# Binder mutations against mouse Glyatl3

The target is mouse glycine-N-acyltransferase-like protein 3 (Glyatl3).

Target sequence: MLVLKCSTKLFILENMLKSHFPESLKVYGAVMNINRGNPFQKEVVLDSWPNFKVIITRREREAETDNLDHYTNAYAVFYKDIRAYQQLLEEHDVINWDQVFQIQGLQSELYAASKAVAKARLLDLDINLASFKAVHFSPVSSVPDHSFLTGPTPRLTYLSVSDADLLNRTWSRGGNQQCLRYLANLIACFPSVCVRDEKGNPVSWGITDQFATMCHGYTLPDHRRKGYSRLVALTLARKLQSRGFPSQGNVLDDNLASINLLKSVQAEFLPCRFHRLILTPAAFSRQAHL

Starting minibinder: SEPIEVHVVTTDPDGRETEYMMEVSPEMSVREVLEFIAEFFSEDPSKFRLTFDGEPLPLDQPLSDLGIEPGATLRIEEKE

Computed backbone of the complex, before any changes:
Amino acid sequence: MLVLKCSTKLFILENMLKSHFPESLKVYGAVMNINRGNPFQKEVVLDSWPNFKVIITRREREAETDNLDHYTNAYAVFYKDIRAYQQLLEEHDVINWDQVFQIQGLQSELYAASKAVAKARLLDLDINLASFKAVHFSPVSSVPDHSFLTGPTPRLTYLSVSDADLLNRTWSRGGNQQCLRYLANLIACFPSVCVRDEKGNPVSWGITDQFATMCHGYTLPDHRRKGYSRLVALTLARKLQSRGFPSQGNVLDDNLASINLLKSVQAEFLPCRFHRLILTPAAFSRQAHL
Amino acid sequence: SEPIEVHVVTTDPDGRETEYMMEVSPEMSVREVLEFIAEFFSEDPSKFRLTFDGEPLPLDQPLSDLGIEPGATLRIEEKE
């Protein structure tokens, strides 16, 4: 086990990860953010250097201040060898298992391997898997066709931290204090785009997460079919691309509106799926029932 | 002071114009407004100028000194 702290090696790693797209995209996004001010206080764990078989990005232990904040306390994983992944997690204290947290990656064996590790370590926890289509935005030229705008002239701006409450209330997995702080931190740290109404309220938006993933795209029902979601998506994708970020996204199979939006902006659907594991120790679940 | 809402017009290579509304401060210099708009759209501000009523705006003056009022239309255009 090696914690890679040298800034020169971390920039070399960032470039090496490009040769492993799409499977390395989550780790790549985290490493880019580590190399650009590290606003989420993350670090890189490897099995070896420079000939690694496993890369895991994690929060620094000092930054893990809320054991229920699985949104922020998320691990991104890339492996060349699934057995090396299992061995690293079995033999070393890479993961803080005494919290609610996430494991994220773009490789199909991630769930079964992580479950096997938890079993080998005799951990009593629940693992919730979600599987998503993975997308990568094609280069957005400085000259997109904006003929799709059919509504009122858009009031185009950034989100502000105070807008996190609206995002928290409109997201199906939100509505709690951990998610509110998480969304506020994403808005504070990473690119966003929104359209506002004349009262200054957001009506269509998109943000970026700690893995450089475009996420939380939403348009209020009364403001749909005006082209705002496409404007937001294209503007945000170009912001990420101009900064050298991969402009990646994830979408559930049954989210037809978002899939159609992604097709309309010519996003490329990747030949892999995004896997998100939420791991809940039984001790936390039993307390919630009491 | 209070921000003002201005219309920002961009032009694509086909000559199509797109209009947005954006908030700026009247105390901002033309340079600061140009940098804000260009950076928002991920463009190099050094390649562009701002025009109002067909005239290039002087970079080192605040909008308030130039008669730029709420609802004014600013064009962001490539320099020759």

Every complex described here is a computed model, and every outcome is predicted rather than measured.

## Round 1

With methionine in place of Thr10 and phenylalanine in place of Met22, the binder scores above the starting design and becomes the reference, the design that further mutations build on. On strand 1, Thr10 has no lasting target contact, while Met10 grazes the target's Val143. On strand 2, Met22 only brushes the target's Leu156, whereas Phe22 rests against it. Better hydrophobic contact probably helps, though neither mutation is tested alone.

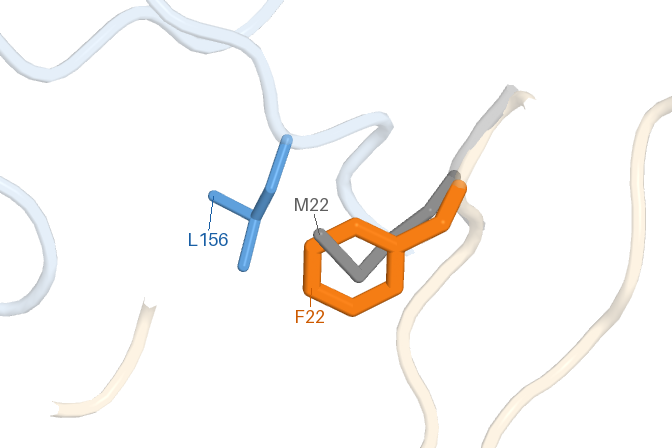
Phenylalanine (orange) in place of Met22 (gray), with the target's Leu156 (blue). Throughout, dashed lines are the polar contacts of just the one model drawn; a bond that most other predictions lack is treated as absent in the text.

## Round 2

Threonine in place of Met10 and glutamate in place of Thr18 are predicted to diminish binding sharply, so the reference stands. Thr18, on strand 2, lies against the target's His146, but the variant cannot be placed reliably. The new carboxylate may be repelled by the target's nearby Asp145, although losing Met10 could also matter.

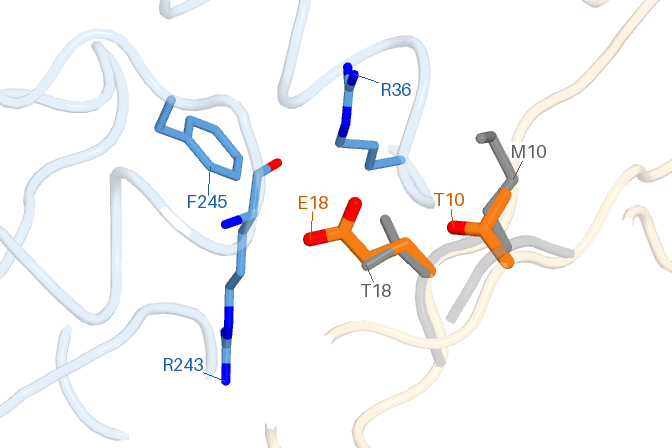
Glutamate in place of Thr18 and threonine in place of Met10, with the old binder overlaid on the new pose and target residues Arg36, Arg243 and Phe245.

## Round 3

Methionine in place of Glu39, on helix 1, comes out far behind in the prediction and is dropped. Glu39 only skims the target's Lys239, yet without it the binding geometry becomes uncertain. Charge attraction may contribute, but so slight a contact does not explain the size of the loss.

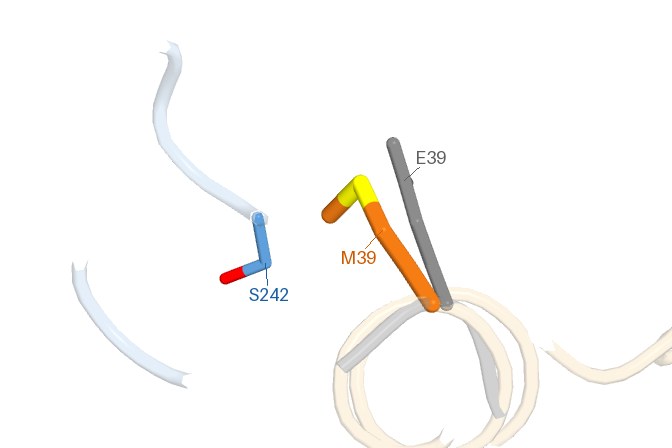
Methionine in place of Glu39, with the old binder overlaid on the new pose and the target's Ser242.

## Round 4

Valine in place of Thr11, on strand 1, underperforms the reference in silico and is not kept. Exchanging a hydroxyl for a methyl removes a faint contact with the target's Val143. The binder's Glu19 and Tyr20 also stop nestling against target residues Thr153 and His146, respectively, suggesting an indirect disturbance of strand 2.

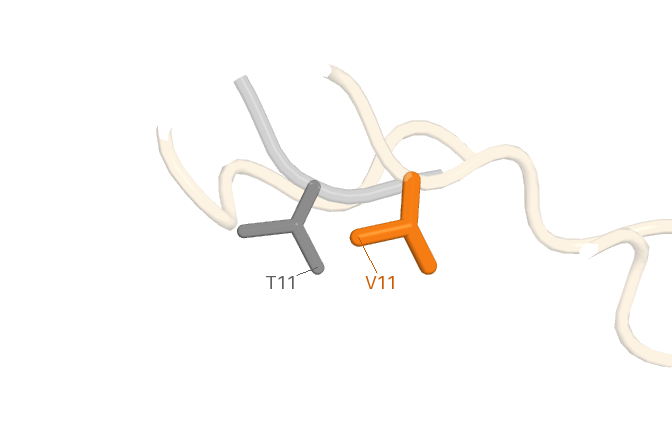
Valine in place of Thr11, with no target residue near enough to draw.

## Round 5

Threonine in place of Met10 and tryptophan in place of Phe22 are expected to reduce affinity greatly, and both are discarded. Phe22 sits against the target's Leu156, while the variant has no dependable placement. The indole may be too bulky there, but its effect cannot be separated from the loss of Met10.

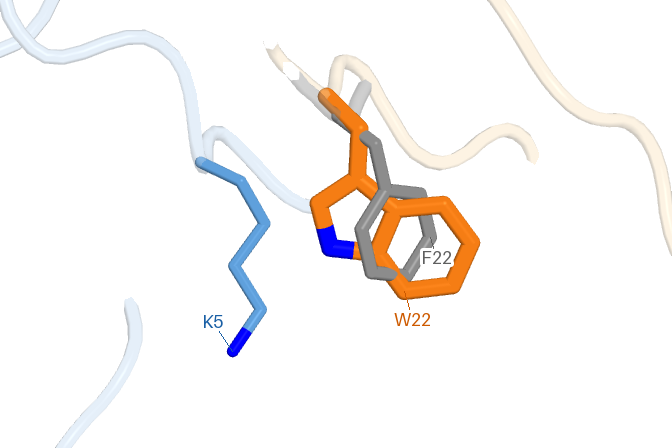
Tryptophan in place of Phe22, with the old binder overlaid on the new pose and the target's Lys5.

## Round 6

Leucines in place of Glu43 and Glu78 are predicted to boost binding, and both enter the reference. Glu43, in a binder loop, forms a salt bridge with the target's Arg238 and a hydrogen bond to its Val143 backbone. Leu43 gives these up for light contact with the target's Ser142, Val143 and Pro144. Position 78, on strand 4, makes no steady contact before or after.

Elsewhere, the binder's Phe41 gains contact with the target's His146, while binder residues Tyr20 and Ser42 lose some interactions. Leucine may suit the nonpolar valine and proline better than glutamate does, but the contacts do not clearly explain the gain.

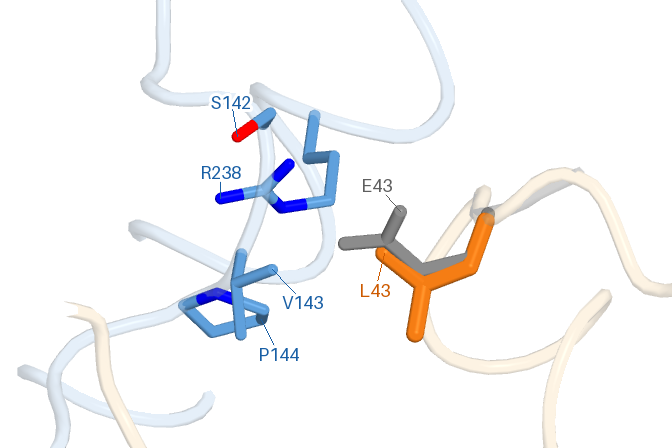
Leucine in place of Glu43, with target residues Ser142, Val143, Pro144 and Arg238.

## Round 7

A variant with valine in place of Met10, histidine in place of Thr18 and valine in place of Met21 scores far below the reference and is set aside. In the reference, Met10 covers the target's Val143 and Pro144, and Thr18 meets its His146. Met21 forms backbone hydrogen bonds with the target's Pro154 and Leu156. The variant's pose is uncertain; the valines may lack reach, or the histidine may crowd its site.

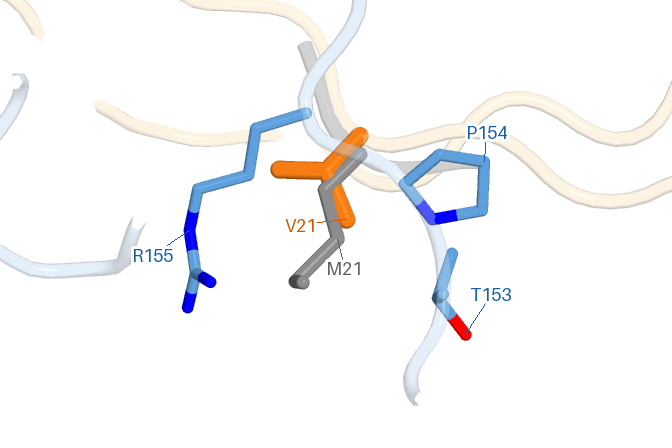
Valine in place of Met21, with target residues Thr153, Pro154 and Arg155.

## Round 8

Threonines in place of Glu19 and Tyr20 come out far behind in the prediction, leaving the reference unchanged. Glu19 leans on the target's Thr153, while Tyr20 hydrogen-bonds to its His146 and lies against both that residue and Leu156. No trustworthy complex emerges for the variant, plausibly because threonine cannot match tyrosine's reach and aromatic surface.

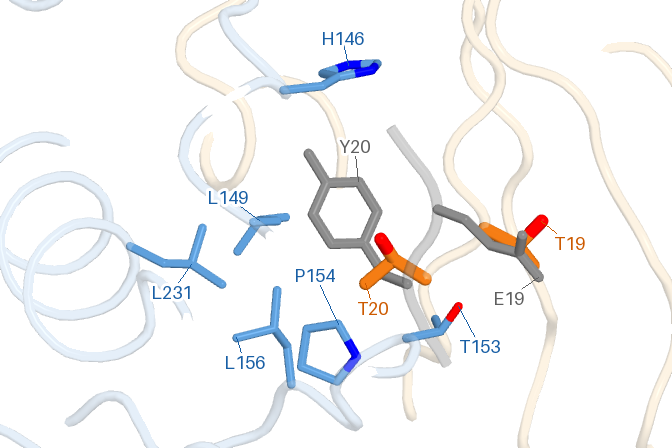
Threonines in place of Glu19 and Tyr20, with target residues including His146, Thr153 and Leu156.

## Round 9

With leucine in place of Phe41 and glutamate in place of Leu78, the binder underperforms badly in silico, and neither mutation is retained. Phe41, on helix 1, spans the target's His146 and Leu156, whereas Leu78 has no steady target contact. The lost ring is therefore the likelier cause, though the variant's placement is too doubtful to confirm this.

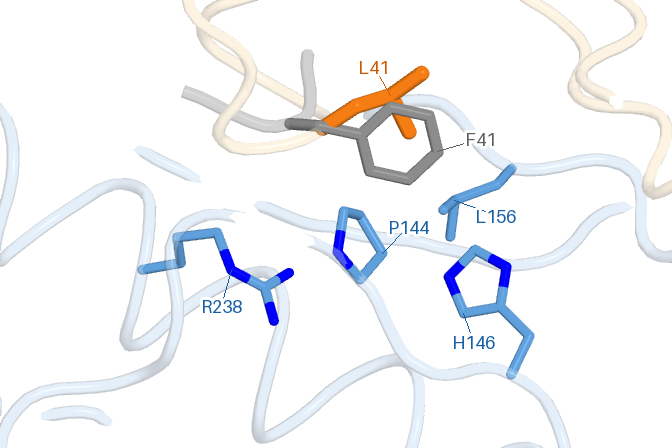
Leucine in place of Phe41, with target residues Pro144, His146, Leu156 and Arg238.

## Round 10

Valine in place of Asp12, isoleucine in place of Met21 and glycine in place of Ser42 come out slightly ahead in the prediction, giving a new reference. Asp12 holds a negative charge near the target's Asp145; Val12 rests against that residue, presumably relieving repulsion. Ile21 preserves methionine's backbone pairing and its contacts with the target's Thr153 and Arg155. Gly42 forfeits a hydrogen bond to the target's Ser242, while the binder's Arg16 gains one to the target's Ser147. The small benefit belongs to the combination.

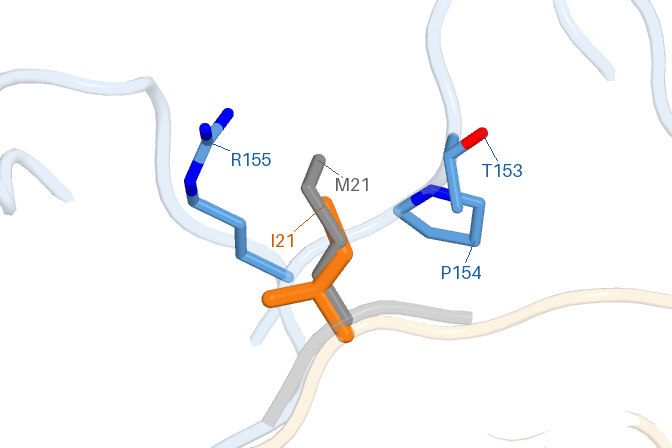
Isoleucine in place of Met21, with target residues Thr153, Pro154 and Arg155.

## Round 11

A large drop in affinity is expected from histidine in place of Phe40 and glutamine in place of Leu43, so the reference holds. Phe40 nestles among target residues Leu156, Thr157, Tyr158, Val193 and Thr235, and Leu43 lies against the target's Pro144 and Arg238. The variant has no convincing pose, and its more polar side chains probably suit these surfaces poorly.

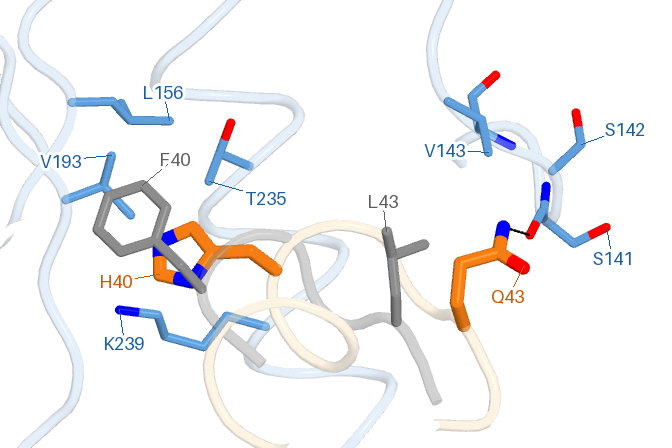
Histidine in place of Phe40 and glutamine in place of Leu43, with target residues including Val143, Leu156, Val193 and Thr235.

## Round 12

Leucine in place of Val12, tyrosine in place of Phe22 and tryptophan in place of Phe36 together score far below the reference and are dropped. Leu12 adds contact with the target's Val143, and Trp36 stays against its Tyr158, but Tyr22 only grazes its Leu156. Despite some new contacts from strand 2, the binder's Tyr20 and Phe40 lose hydrogen bonds to the target's His146 and Lys239, respectively. The added bulk may unsettle the fit.

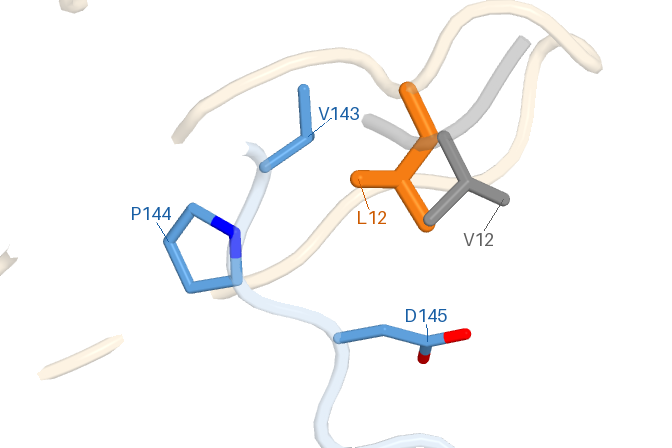
Leucine in place of Val12, with target residues Val143, Pro144 and Asp145.

## Round 13

Serine in place of Tyr20, tyrosine in place of Ile21 and serine in place of Leu43 are predicted to diminish binding severely, and none is kept. Both serines hydrogen-bond to the target backbone but lose their predecessors' packing. Tyr21 still meets the target's Arg155, yet the backbone pairing disappears, the binder shifts, and its Glu5 loses a salt bridge to Arg155. The new contacts apparently cannot compensate.

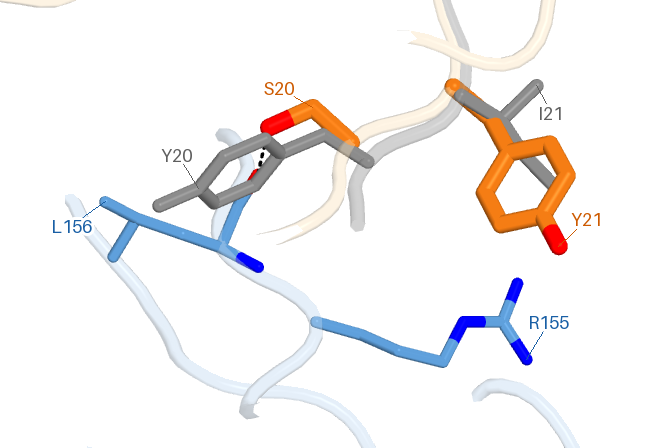
Serine in place of Tyr20 and tyrosine in place of Ile21, with the old binder overlaid on the new pose and target residues Arg155 and Leu156.

## Round 14

With methionine in place of Ile21, glutamine in place of Glu39 and serine in place of Gly42, the binder greatly underperforms in silico, and the reference stays. Ile21 pairs with the target backbone, and Glu39 and Gly42 skim the target's Lys239; the variant's contacts are uncertain. Because Met21 and Ser42 are tolerated in earlier references, suspicion falls on removing the charge at position 39, as in round 3.

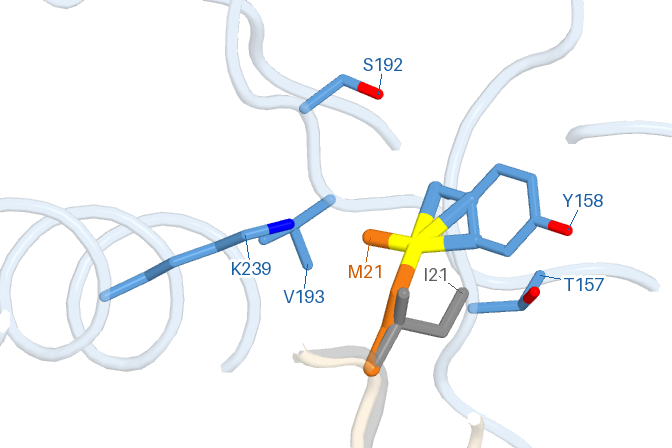
Methionine in place of Ile21, with the old binder overlaid on the new pose and target residues including Thr157, Tyr158 and Val193.

## What the predictions favor

The best design is that of round 10, which also carries the mutations of rounds 1 and 6 and scores far above the start.

Final sequence: SEPIEVHVVMTVPDGRETEYIFEVSPEMSVREVLEFIAEFFGLDPSKFRLTFDGEPLPLDQPLSDLGIEPGATLRIELKE

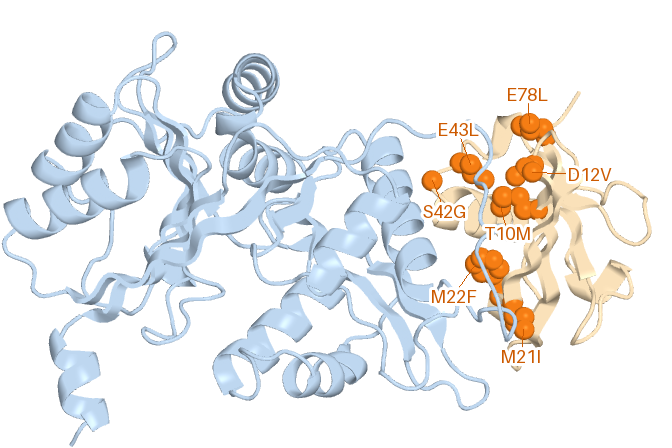
The final complex, with the target pale blue, the binder pale orange and side chains that differ from the start as orange spheres.

The predictions favor a binder whose strand 2 pairs with the target backbone at Pro154 and Leu156, through isoleucine or methionine at position 21. The binder's aromatic Tyr20, Phe22, Phe40 and Phe41 gather around the target's Leu156, with Tyr20 also hydrogen-bonding to its His146. Nonpolar Met10, Val12 and Leu43 cover the target loop from Val143 to Asp145. The binder's Glu5 and Arg16 complement the target's Arg155 and Asp145, and glutamate is preferred at position 39 despite its faint contact.

The predictions disfavor shrinking or enlarging the aromatic cluster, making it more polar, neutralizing Glu39, or putting valine in place of Thr11. Variants that replace Thr18 also fare poorly. Only positions 11 and 39 are tested alone, so the other preferences are inferred from combined mutations and modelled contacts.